Mutational analysis of a nanobody directed at a beta-galactosidase C-terminal domain

Target, the C-terminal domain of Paenibacillus macerans beta-galactosidase: ALDAALPAGVTAQLRTDGEHDYVFVQNFSGQAARVELDGRGYTDAESGEALPGPLLELPVHGIAILKRKAQA

Starting binder, a 121-residue nanobody (VHH): QVQLQESGGGVVGPGGSLRLACAFSGRTSSLDYMAWFRQTPGEERDFVAAISLRDGETSYGDFVEGRFTITRDNAKNTVNLQMNFLKPEDTADYYCAAYEYDNGRIRSTYWGQGTQVTVSS

In silico complex, binder last:
Amino acid sequence: ALDAALPAGVTAQLRTDGEHDYVFVQNFSGQAARVELDGRGYTDAESGEALPGPLLELPVHGIAILKRKAQA
Amino acid sequence: QVQLQESGGGVVGPGGSLRLACAFSGRTSSLDYMAWFRQTPGEERDFVAAISLRDGETSYGDFVEGRFTITRDNAKNTVNLQMNFLKPEDTADYYCAAYEYDNGRIRSTYWGQGTQVTVSS
């Protein structure tokens, strides 16, 4: 889940359809940010690429839309 | 450009161990991460483990629970997955993946053909 603390200036919004969660992450800070995801597998919702771990890097003003399996 | 070949899969009893290897070749100097995923028929791929080729930092999927270890062997251009205390639910095809990043984004992903791990009583 996204209960972990986010870096300053980074927001995350969660939406679910019951089978998958979609996590919208936005970096509003003036610097690149590293966001630690939980150990659930994530894919980039736009490209379909599986991420190589729970760490997401965002450039200045970067946005990521991530997909994961919904928890029961 | 980059070729990946997994090996080391097989059949073991519960509680057993296996060591998977992923040999990578080709234009490998641009690779940033190597990872292992697994898949059972009809299921989405699950993240197992990853290692940064830049600083050696590792990460693991939640289900691993300390049982698996990812390492690299620079001399042989391989990444290994040591799997201990195997359970029947670990039965799957295991895939090696390699990643190139450009400006913080995945530019290319390369996949191996997979190696089967079967844990049966």
């Amino acid at each position: 889940a996204l209960d972990a603390a986010l870096p300053a200036g980074v927001t995350a919004q969660l939406r679910t359809d019951g089978e998958h969660d979609y996590v919208f992450v936005q970096n509003f800070s003036g610097q690149a940010a590293r966001v630690e995801l939980d150990g659930r597998g994530y894919t980039d919702a736009e490209s379909g690429e599986a991420l190589p771990g729970p760490l997401l890097e965002l450039p200045v003003h970067g946005i990521a839309i991530l997909k994961r399996k919904a928890q029961a | 450009q980059v070729q990946l070949q997994e090996s080391g899969g097989g059949v073991v009893g519960p509680g057993g161990s296996l060591r998977l290897a992923c040999a990578f070749s080709g234009r490998t100097s641009s690779l940033d991460y190597m990872a292992w995923f697994r898949q059972t028929p009809g299921e989405e791929r699950d993240f197992v483990a990853a290692i940064s080729l830049r600083d050696g930092e590792t990460s693991y999927g939640d289900f691993v629970e300390g049982r698996f270890t990812i390492t690299r062997d620079n001399a042989k251009n391989t990444v290994n997955l040591q799997m201990n205390f195997l359970k029947p639910e670990d039965t799957a095809d295991y895939y090696c993946a390699a990643y190139e990043y450009d400006n913080g984004r995945i530019r290319s992903t390369y996949w191996g053909q997979g190696t089967q791990v079967t844990v049966s009583s």

Numbering is sequential along each chain and follows no antibody scheme. All structures and binding effects described here come from computation rather than measurement.

The site centres on a target loop running from Glu49 to Pro54. Target Pro52 is surrounded by binder Tyr33, Ala35, Phe47, Ala50, Tyr99 and Tyr101, while binder Phe37 and Tyr99 cover target Ala50. Around this nonpolar centre, binder Glu57 and Asp46 form salt bridges with target Arg34 and Lys69, respectively, and binder Glu44 and Asp62 hydrogen-bond to target His20 and the Gly39 backbone.

Every mutation is in the binder. Each mutant is built on, and compared with, the best design so far, termed the reference.

(1) The mutation p.Thr109Ser is made in CDR3, and the predicted outcome for binding is essentially no change. Serine keeps the hydroxyl group and the hydrogen bond to target Glu49, so the threonine methyl appears dispensable. Elsewhere, binder Glu44 loses contact with target Lys69. The starting design remains the reference.

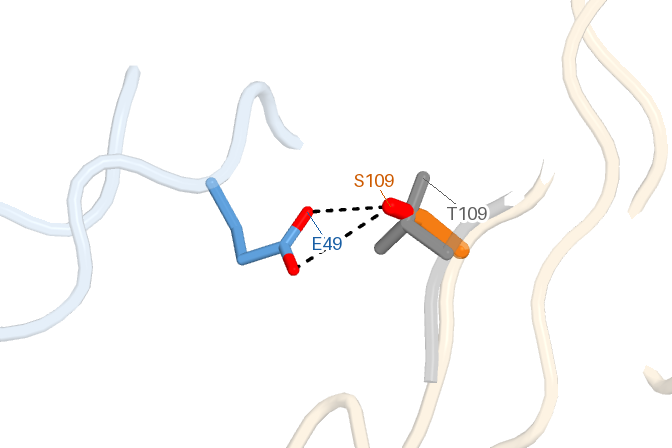
Mutation p.Thr109Ser beside target Glu49, with the old side chain in gray, the new one in orange and target residues in blue. These views use one predicted model apiece and draw its polar contacts as dashes; the text counts only contacts that most of the models share.

(2) If p.Ser52Arg + p.Ser59Gln is introduced in CDR2, predicted binding is better. Binder Ser52 has no steady contact, whereas arginine reaches target Glu57 and forms a salt bridge, despite lying near the positive target Arg34. Gln59 extends serine's contact with target Pro54 to Gly53 and Leu55, and hydrogen-bonds to the Leu55 backbone. The bridge from binder Asp46 to target Lys69 is lost. Either longer side chain could account for the gain, and both enter the reference.

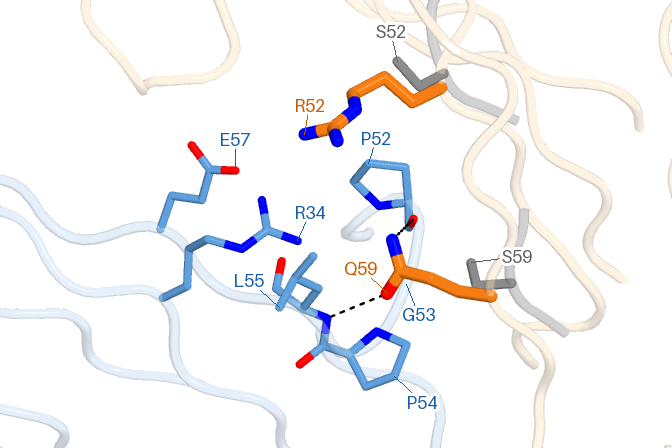
Mutations p.Ser52Arg + p.Ser59Gln with target Arg34, Pro52, Gly53, Pro54, Leu55 and Glu57.

(3) Should p.Tyr101Met + p.Thr109Ser be made in CDR3, recognition of the target is expected to improve. Met101 gives up the tyrosine's contact with target Pro52, Ser109 still bonds to target Glu49, and binder Asn103 now meets target Pro59. The neutral result of mutant 1 points to methionine, which may let CDR3 settle differently, although it is not tested alone. Both mutations are carried forward.

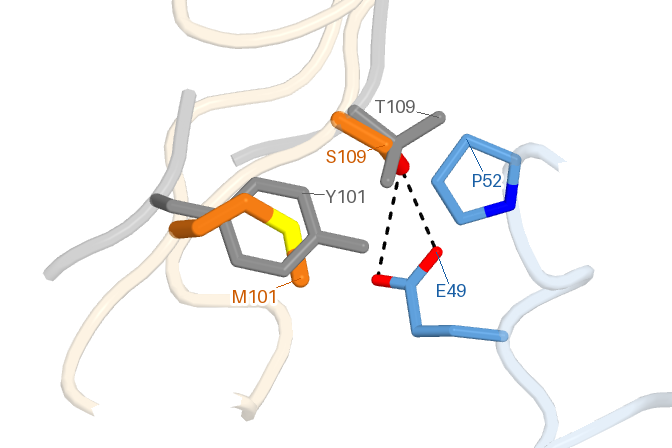
Mutations p.Tyr101Met + p.Thr109Ser with target Glu49 and Pro52.

(4) The binder receives p.Tyr33Trp + p.Ser109Gly, and the computed outcome is a large decline. In the reference, Tyr33 of CDR1 rests against target Pro52 and Ser109 bonds to target Glu49. The mutant cannot be placed reliably on the target, so its contacts are unknown. Tryptophan may be too bulky beside the proline, and glycine has no hydroxyl to offer. The reference is kept.

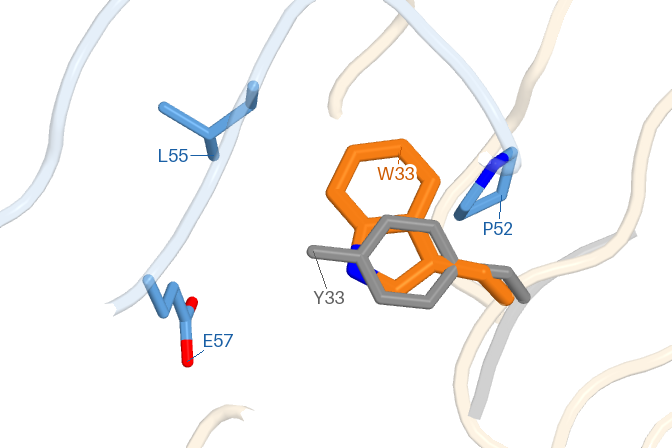
Position of p.Tyr33Trp relative to target Pro52, Leu55 and Glu57.

(5) If p.Tyr99Trp + p.Ser109Thr is introduced, binding is predicted to be much poorer. Tyr99 of CDR3 lies over target Ala50 and Pro52 and hydrogen-bonds to the Ala50 backbone; no dependable complex is obtained for the mutant. Threonine at 109 bonds to target Glu49 in earlier designs, so the larger, differently shaped tryptophan is the likelier cause. Neither mutation is retained.

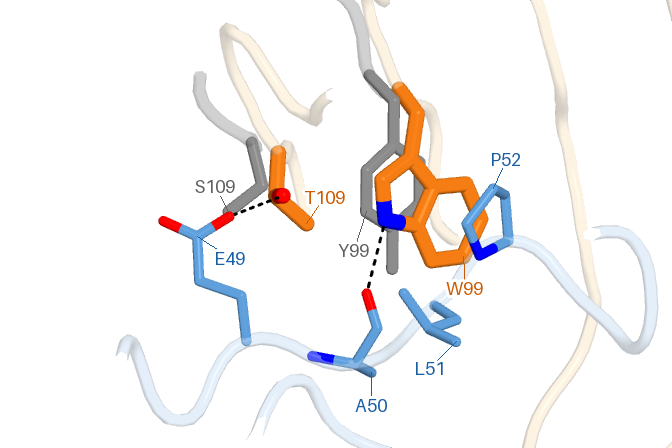
Mutations p.Tyr99Trp + p.Ser109Thr with target Glu49, Ala50, Leu51 and Pro52.

(6) Should p.Arg52Tyr + p.Gly104Ser be made, modelled recognition deteriorates sharply. Both reference residues face target Glu57, Arg52 through its salt bridge and Gly104 of CDR3 only marginally. Tyrosine removes the charge, and serine may restrict a backbone shape that glycine permits. The mutant's placement is too uncertain to distinguish these possibilities, and it is set aside.

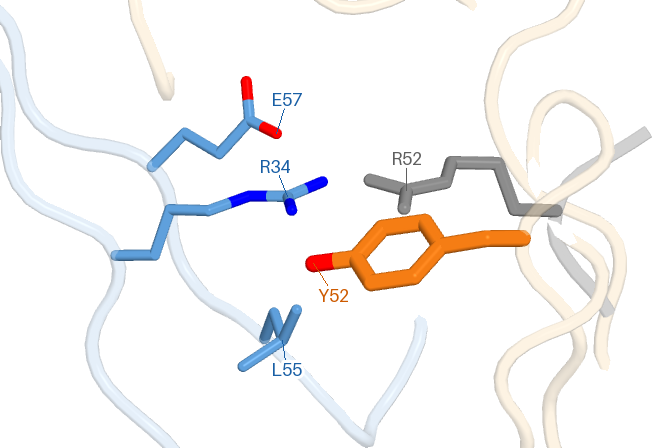
Position of p.Arg52Tyr relative to target Arg34, Leu55 and Glu57.

(7) The mutation p.Ile106Leu is made in CDR3, and the predicted outcome is a steep decline. Ile106 sits against target Glu49 and Leu51, whereas the leucine mutant has no well-defined bound arrangement. The two residues are equal in size and similarly hydrophobic, which suggests that moving the branch away from the beta carbon spoils the fit or the loop's shape. Isoleucine stays.

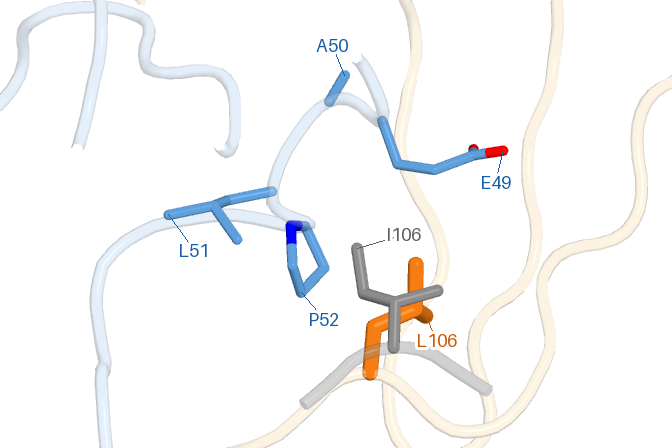
Mutation p.Ile106Leu with target Glu49, Ala50, Leu51 and Pro52.

(8) If p.Tyr99Phe + p.Ile106Arg is introduced, computed binding is far poorer, and again no trustworthy complex emerges. Phenylalanine lacks the hydroxyl with which Tyr99 can bond to the backbone of target Ala50. Arginine might seem suited to target Glu49, but it also puts a long, charged chain where isoleucine meets target Leu51. Either could be responsible, and the reference is unchanged.

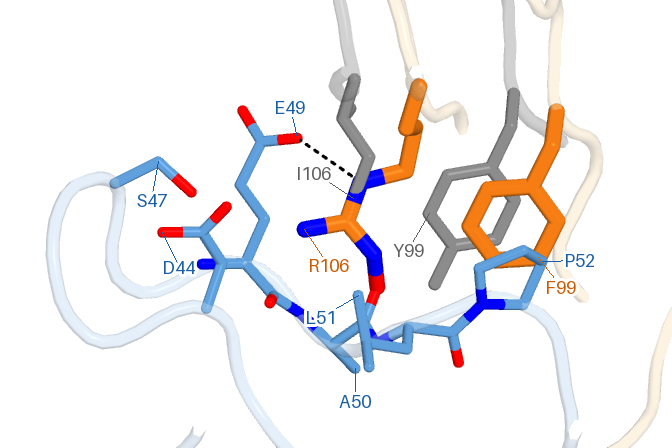
Mutations p.Tyr99Phe + p.Ile106Arg with target Asp44, Ser47, Glu49, Ala50, Leu51 and Pro52.

(9) Should the reversion p.Gln59Ser be made, recognition is expected to continue much as before. Serine touches target Pro54 but loses the contacts with Gly53 and Leu55, including the backbone hydrogen bond. These evidently add little here, which suggests that binder Arg52 supplies most of the gain in mutant 2. The reference keeps Gln59.

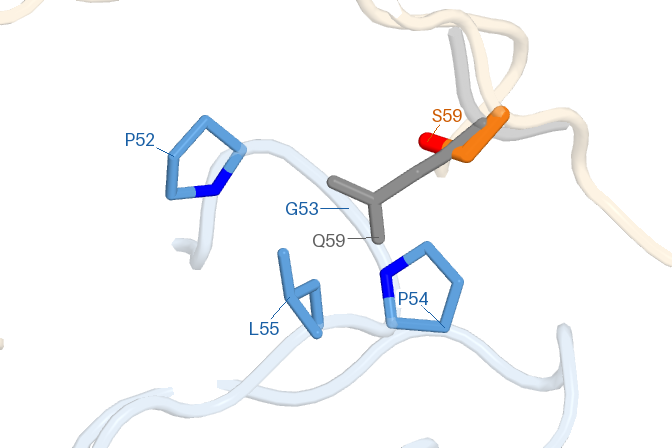
Mutation p.Gln59Ser with target Pro52, Gly53, Pro54 and Leu55.

(10) The binder receives p.Ile106Val, and the predicted outcome is an improvement. Valine stays against target Glu49 but no longer reaches Leu51, and binder Met101 now contacts target Pro52. Unlike leucine, valine preserves the beta branch, and its smaller size may let CDR3 sit closer to the target loop. This mutant becomes the reference.

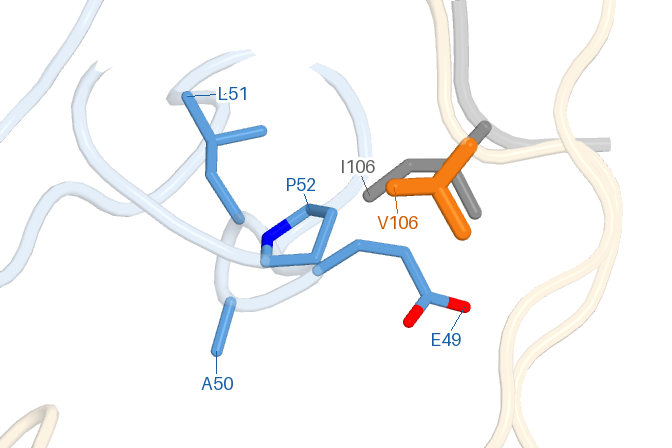
Mutation p.Ile106Val with target Glu49, Ala50, Leu51 and Pro52.

(11) If p.Gln59Phe + p.Asn103Lys is introduced, binding is predicted to be poorer. Phe59 touches target Pro54 and Leu55 without the hydrogen bond, and Lys103 only grazes target Glu57 and Pro59, the latter a steady partner of asparagine. Binder Arg52 also loses its salt bridge, while binder Ala50 and Trp111 part from target Pro52 and Ala50, respectively. Given mutant 9, these wider losses probably matter more than the missing hydrogen bond. The pair is dropped.

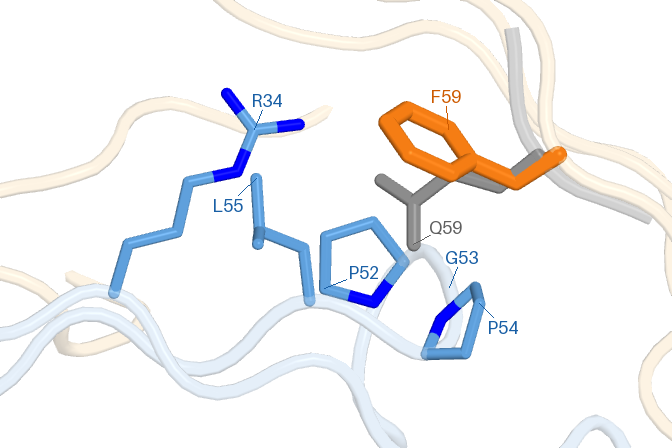
Mutation p.Gln59Phe with target Arg34, Pro52, Gly53, Pro54 and Leu55.

(12) Should p.Arg105Ile be made in CDR3, recognition is expected to deteriorate greatly. Arg105 forms salt bridges with target Asp44 and Glu46, whereas isoleucine, short and uncharged, finds no lasting partner. A new bridge from binder Glu43 to target Lys69 does not compensate. As the only mutation, it gives direct support for a positive charge at this acidic patch, and arginine is retained.

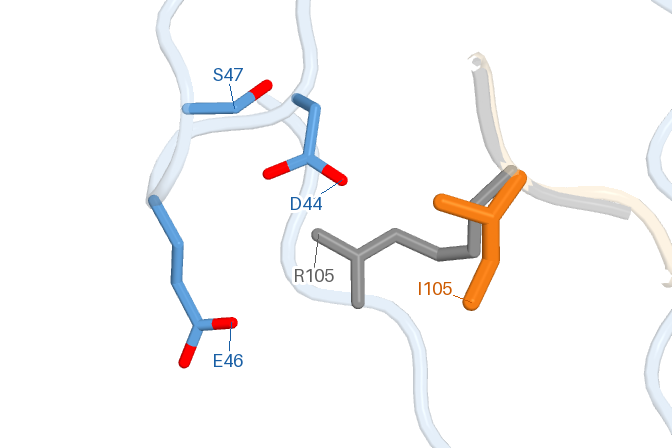
Mutation p.Arg105Ile with target Asp44, Glu46 and Ser47.

(13) The binder receives p.Tyr33Met + p.Met101Trp, and the computed outcome is a large decline. Both reference residues touch target Pro52, and the mutant cannot be positioned with confidence. Aromatic faces pair well with proline rings, but exchanging the ring at 33 for a bigger one at 101 may both open a gap and crowd the site. The reference stands.

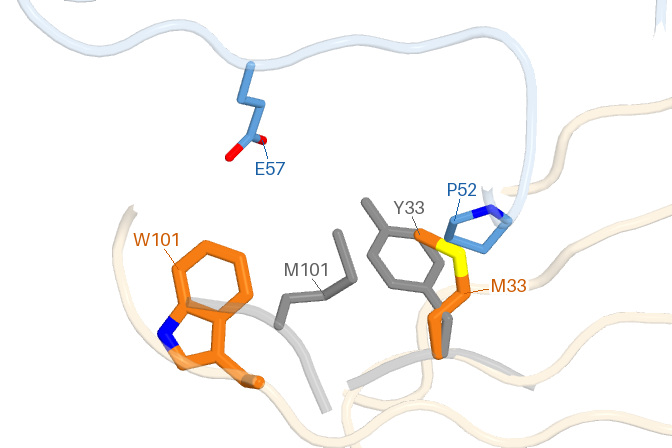
Mutations p.Tyr33Met + p.Met101Trp, laid onto the reference pose, with target Pro52 and Glu57.

(14) If p.Glu57Arg + p.Tyr99Leu is introduced, predicted binding is much poorer. In CDR2, binder Arg57 replaces the salt bridge to target Arg34 with a close approach of like charges. Leu99 still touches target Pro52 but loses both the contact and the hydrogen bond with target Ala50. The binder shifts, and its Phe47 leaves target Pro54. Both mutations plausibly contribute, and neither is kept.

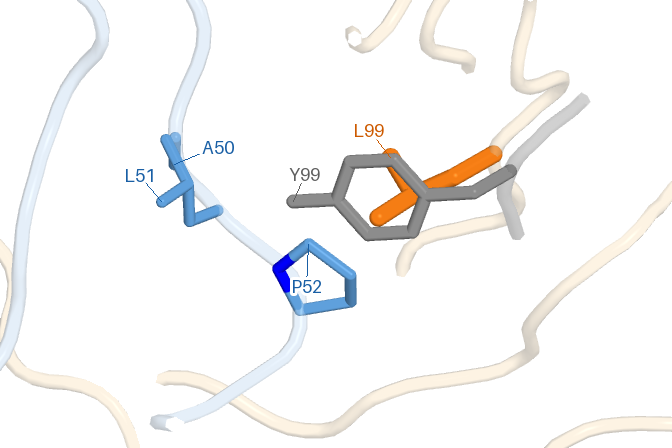
Mutation p.Tyr99Leu with target Ala50, Leu51 and Pro52.

(15) Should p.Gln59Ser + p.Met101Phe be made, modelled recognition deteriorates. Ser59 again touches only target Pro54. Phe101 maintains the contact with target Pro52, which binder Ala35 now joins. Because p.Gln59Ser is neutral in mutant 9, on an earlier reference, phenylalanine is the likelier cause, though its contacts do not show why. The reference is unchanged.

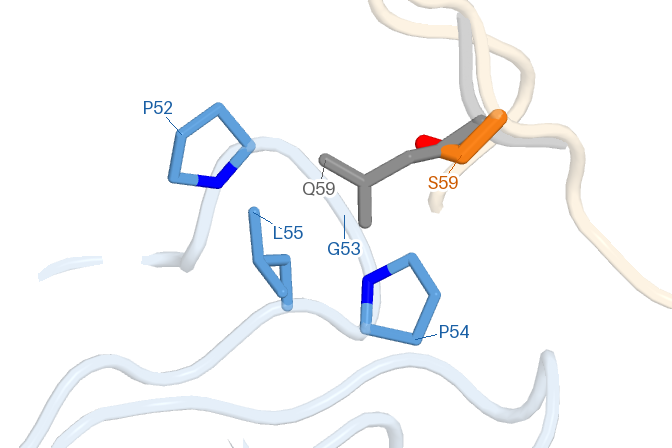
Mutation p.Gln59Ser with target Pro52, Gly53, Pro54 and Leu55.

(16) The binder receives p.Ala50Arg + p.Glu57Asp in CDR2, and the predicted outcome is a severe decline. Arg50 still touches target Pro52, but binder Phe47 no longer does, suggesting crowding. Asp57 keeps the negative charge yet seems too short to reach target Arg34. Binder Arg52 and Gln59 also lose their respective bridge to target Glu57 and packing against target Leu55. Binder Glu43 gains a bridge to target Lys69, but the mutant is not adopted.

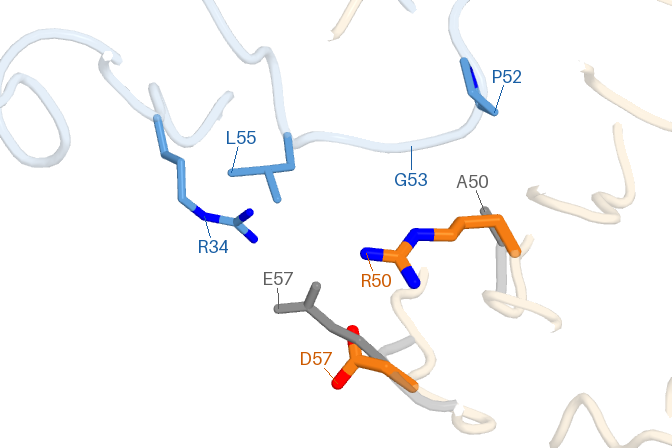
Mutations p.Ala50Arg + p.Glu57Asp with target Arg34, Pro52, Gly53 and Leu55.

(17) If p.Tyr33Lys + p.Val106Lys is introduced, binding is expected to be far poorer. Tyr33 against target Pro52 and Val106 against target Glu49 both give way to flexible, charged chains, and no reliable complex results. Any attraction to the glutamate presumably fails to offset the loss of close packing. Both mutations are discarded.

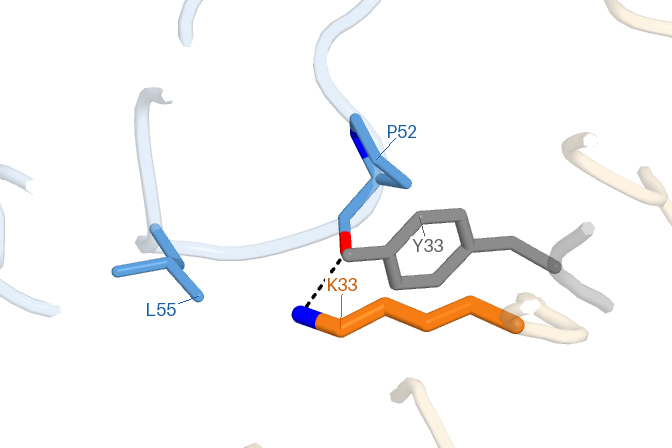
Position of p.Tyr33Lys relative to target Pro52 and Leu55.

(18) Should p.Tyr33Phe + p.Met101Trp be made, computed recognition deteriorates markedly. Both positions contact target Pro52 in the reference, and the mutant's placement is unresolved. Keeping a ring at 33 does not rescue Trp101, shared with mutant 13. This fits crowding by tryptophan, but a need for the Tyr33 hydroxyl cannot be excluded. The reference is kept.

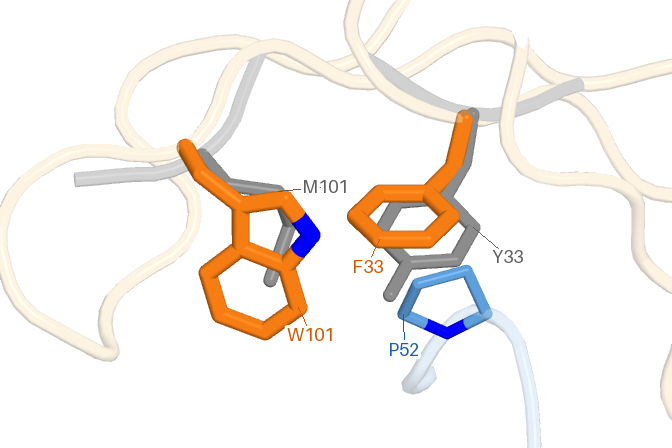
Mutations p.Tyr33Phe + p.Met101Trp, laid onto the reference pose, with target Pro52.

The best design overall is mutant 10, which carries p.Ser52Arg + p.Ser59Gln + p.Tyr101Met + p.Ile106Val + p.Thr109Ser. It is predicted to bind far better than the starting design, and its modelled interface is of moderate confidence.

Final binder: QVQLQESGGGVVGPGGSLRLACAFSGRTSSLDYMAWFRQTPGEERDFVAAIRLRDGETQYGDFVEGRFTITRDNAKNTVNLQMNFLKPEDTADYYCAAYEMDNGRVRSSYWGQGTQVTVSS

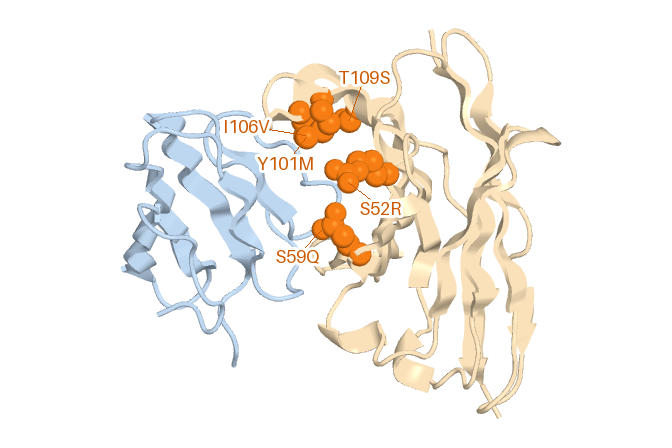
The whole final complex, with the target in pale blue, the binder in pale orange and side chains that differ from the start as orange spheres.

The predictions favor a close, largely nonpolar fit around target Ala50 and Pro52, supplied by binder Tyr33, Phe37, Phe47, Ala50, Tyr99, Met101 and Trp111. Tyr99 adds a hydrogen bond to the target backbone. Every mutant altered at binder position 33 or 99 fares much worse, although each carries a second mutation. Flexible methionine appears preferable to an aromatic ring at 101, and 106 favors a small, beta-branched residue, with valine ahead of isoleucine and leucine far behind.

Around this centre, the predictions favor complementary charges with enough reach: binder Arg105 for target Asp44 and Glu46, binder Arg52 for target Glu57, and binder Glu57 for target Arg34. Binder position 109 accepts serine or threonine as a partner for target Glu49, and 59 accepts glutamine or serine. On this computed evidence, the changes to avoid are added bulk or charge around target Pro52, leucine or long basic residues at binder position 106, and removing, reversing or shortening the side chains that form these salt bridges.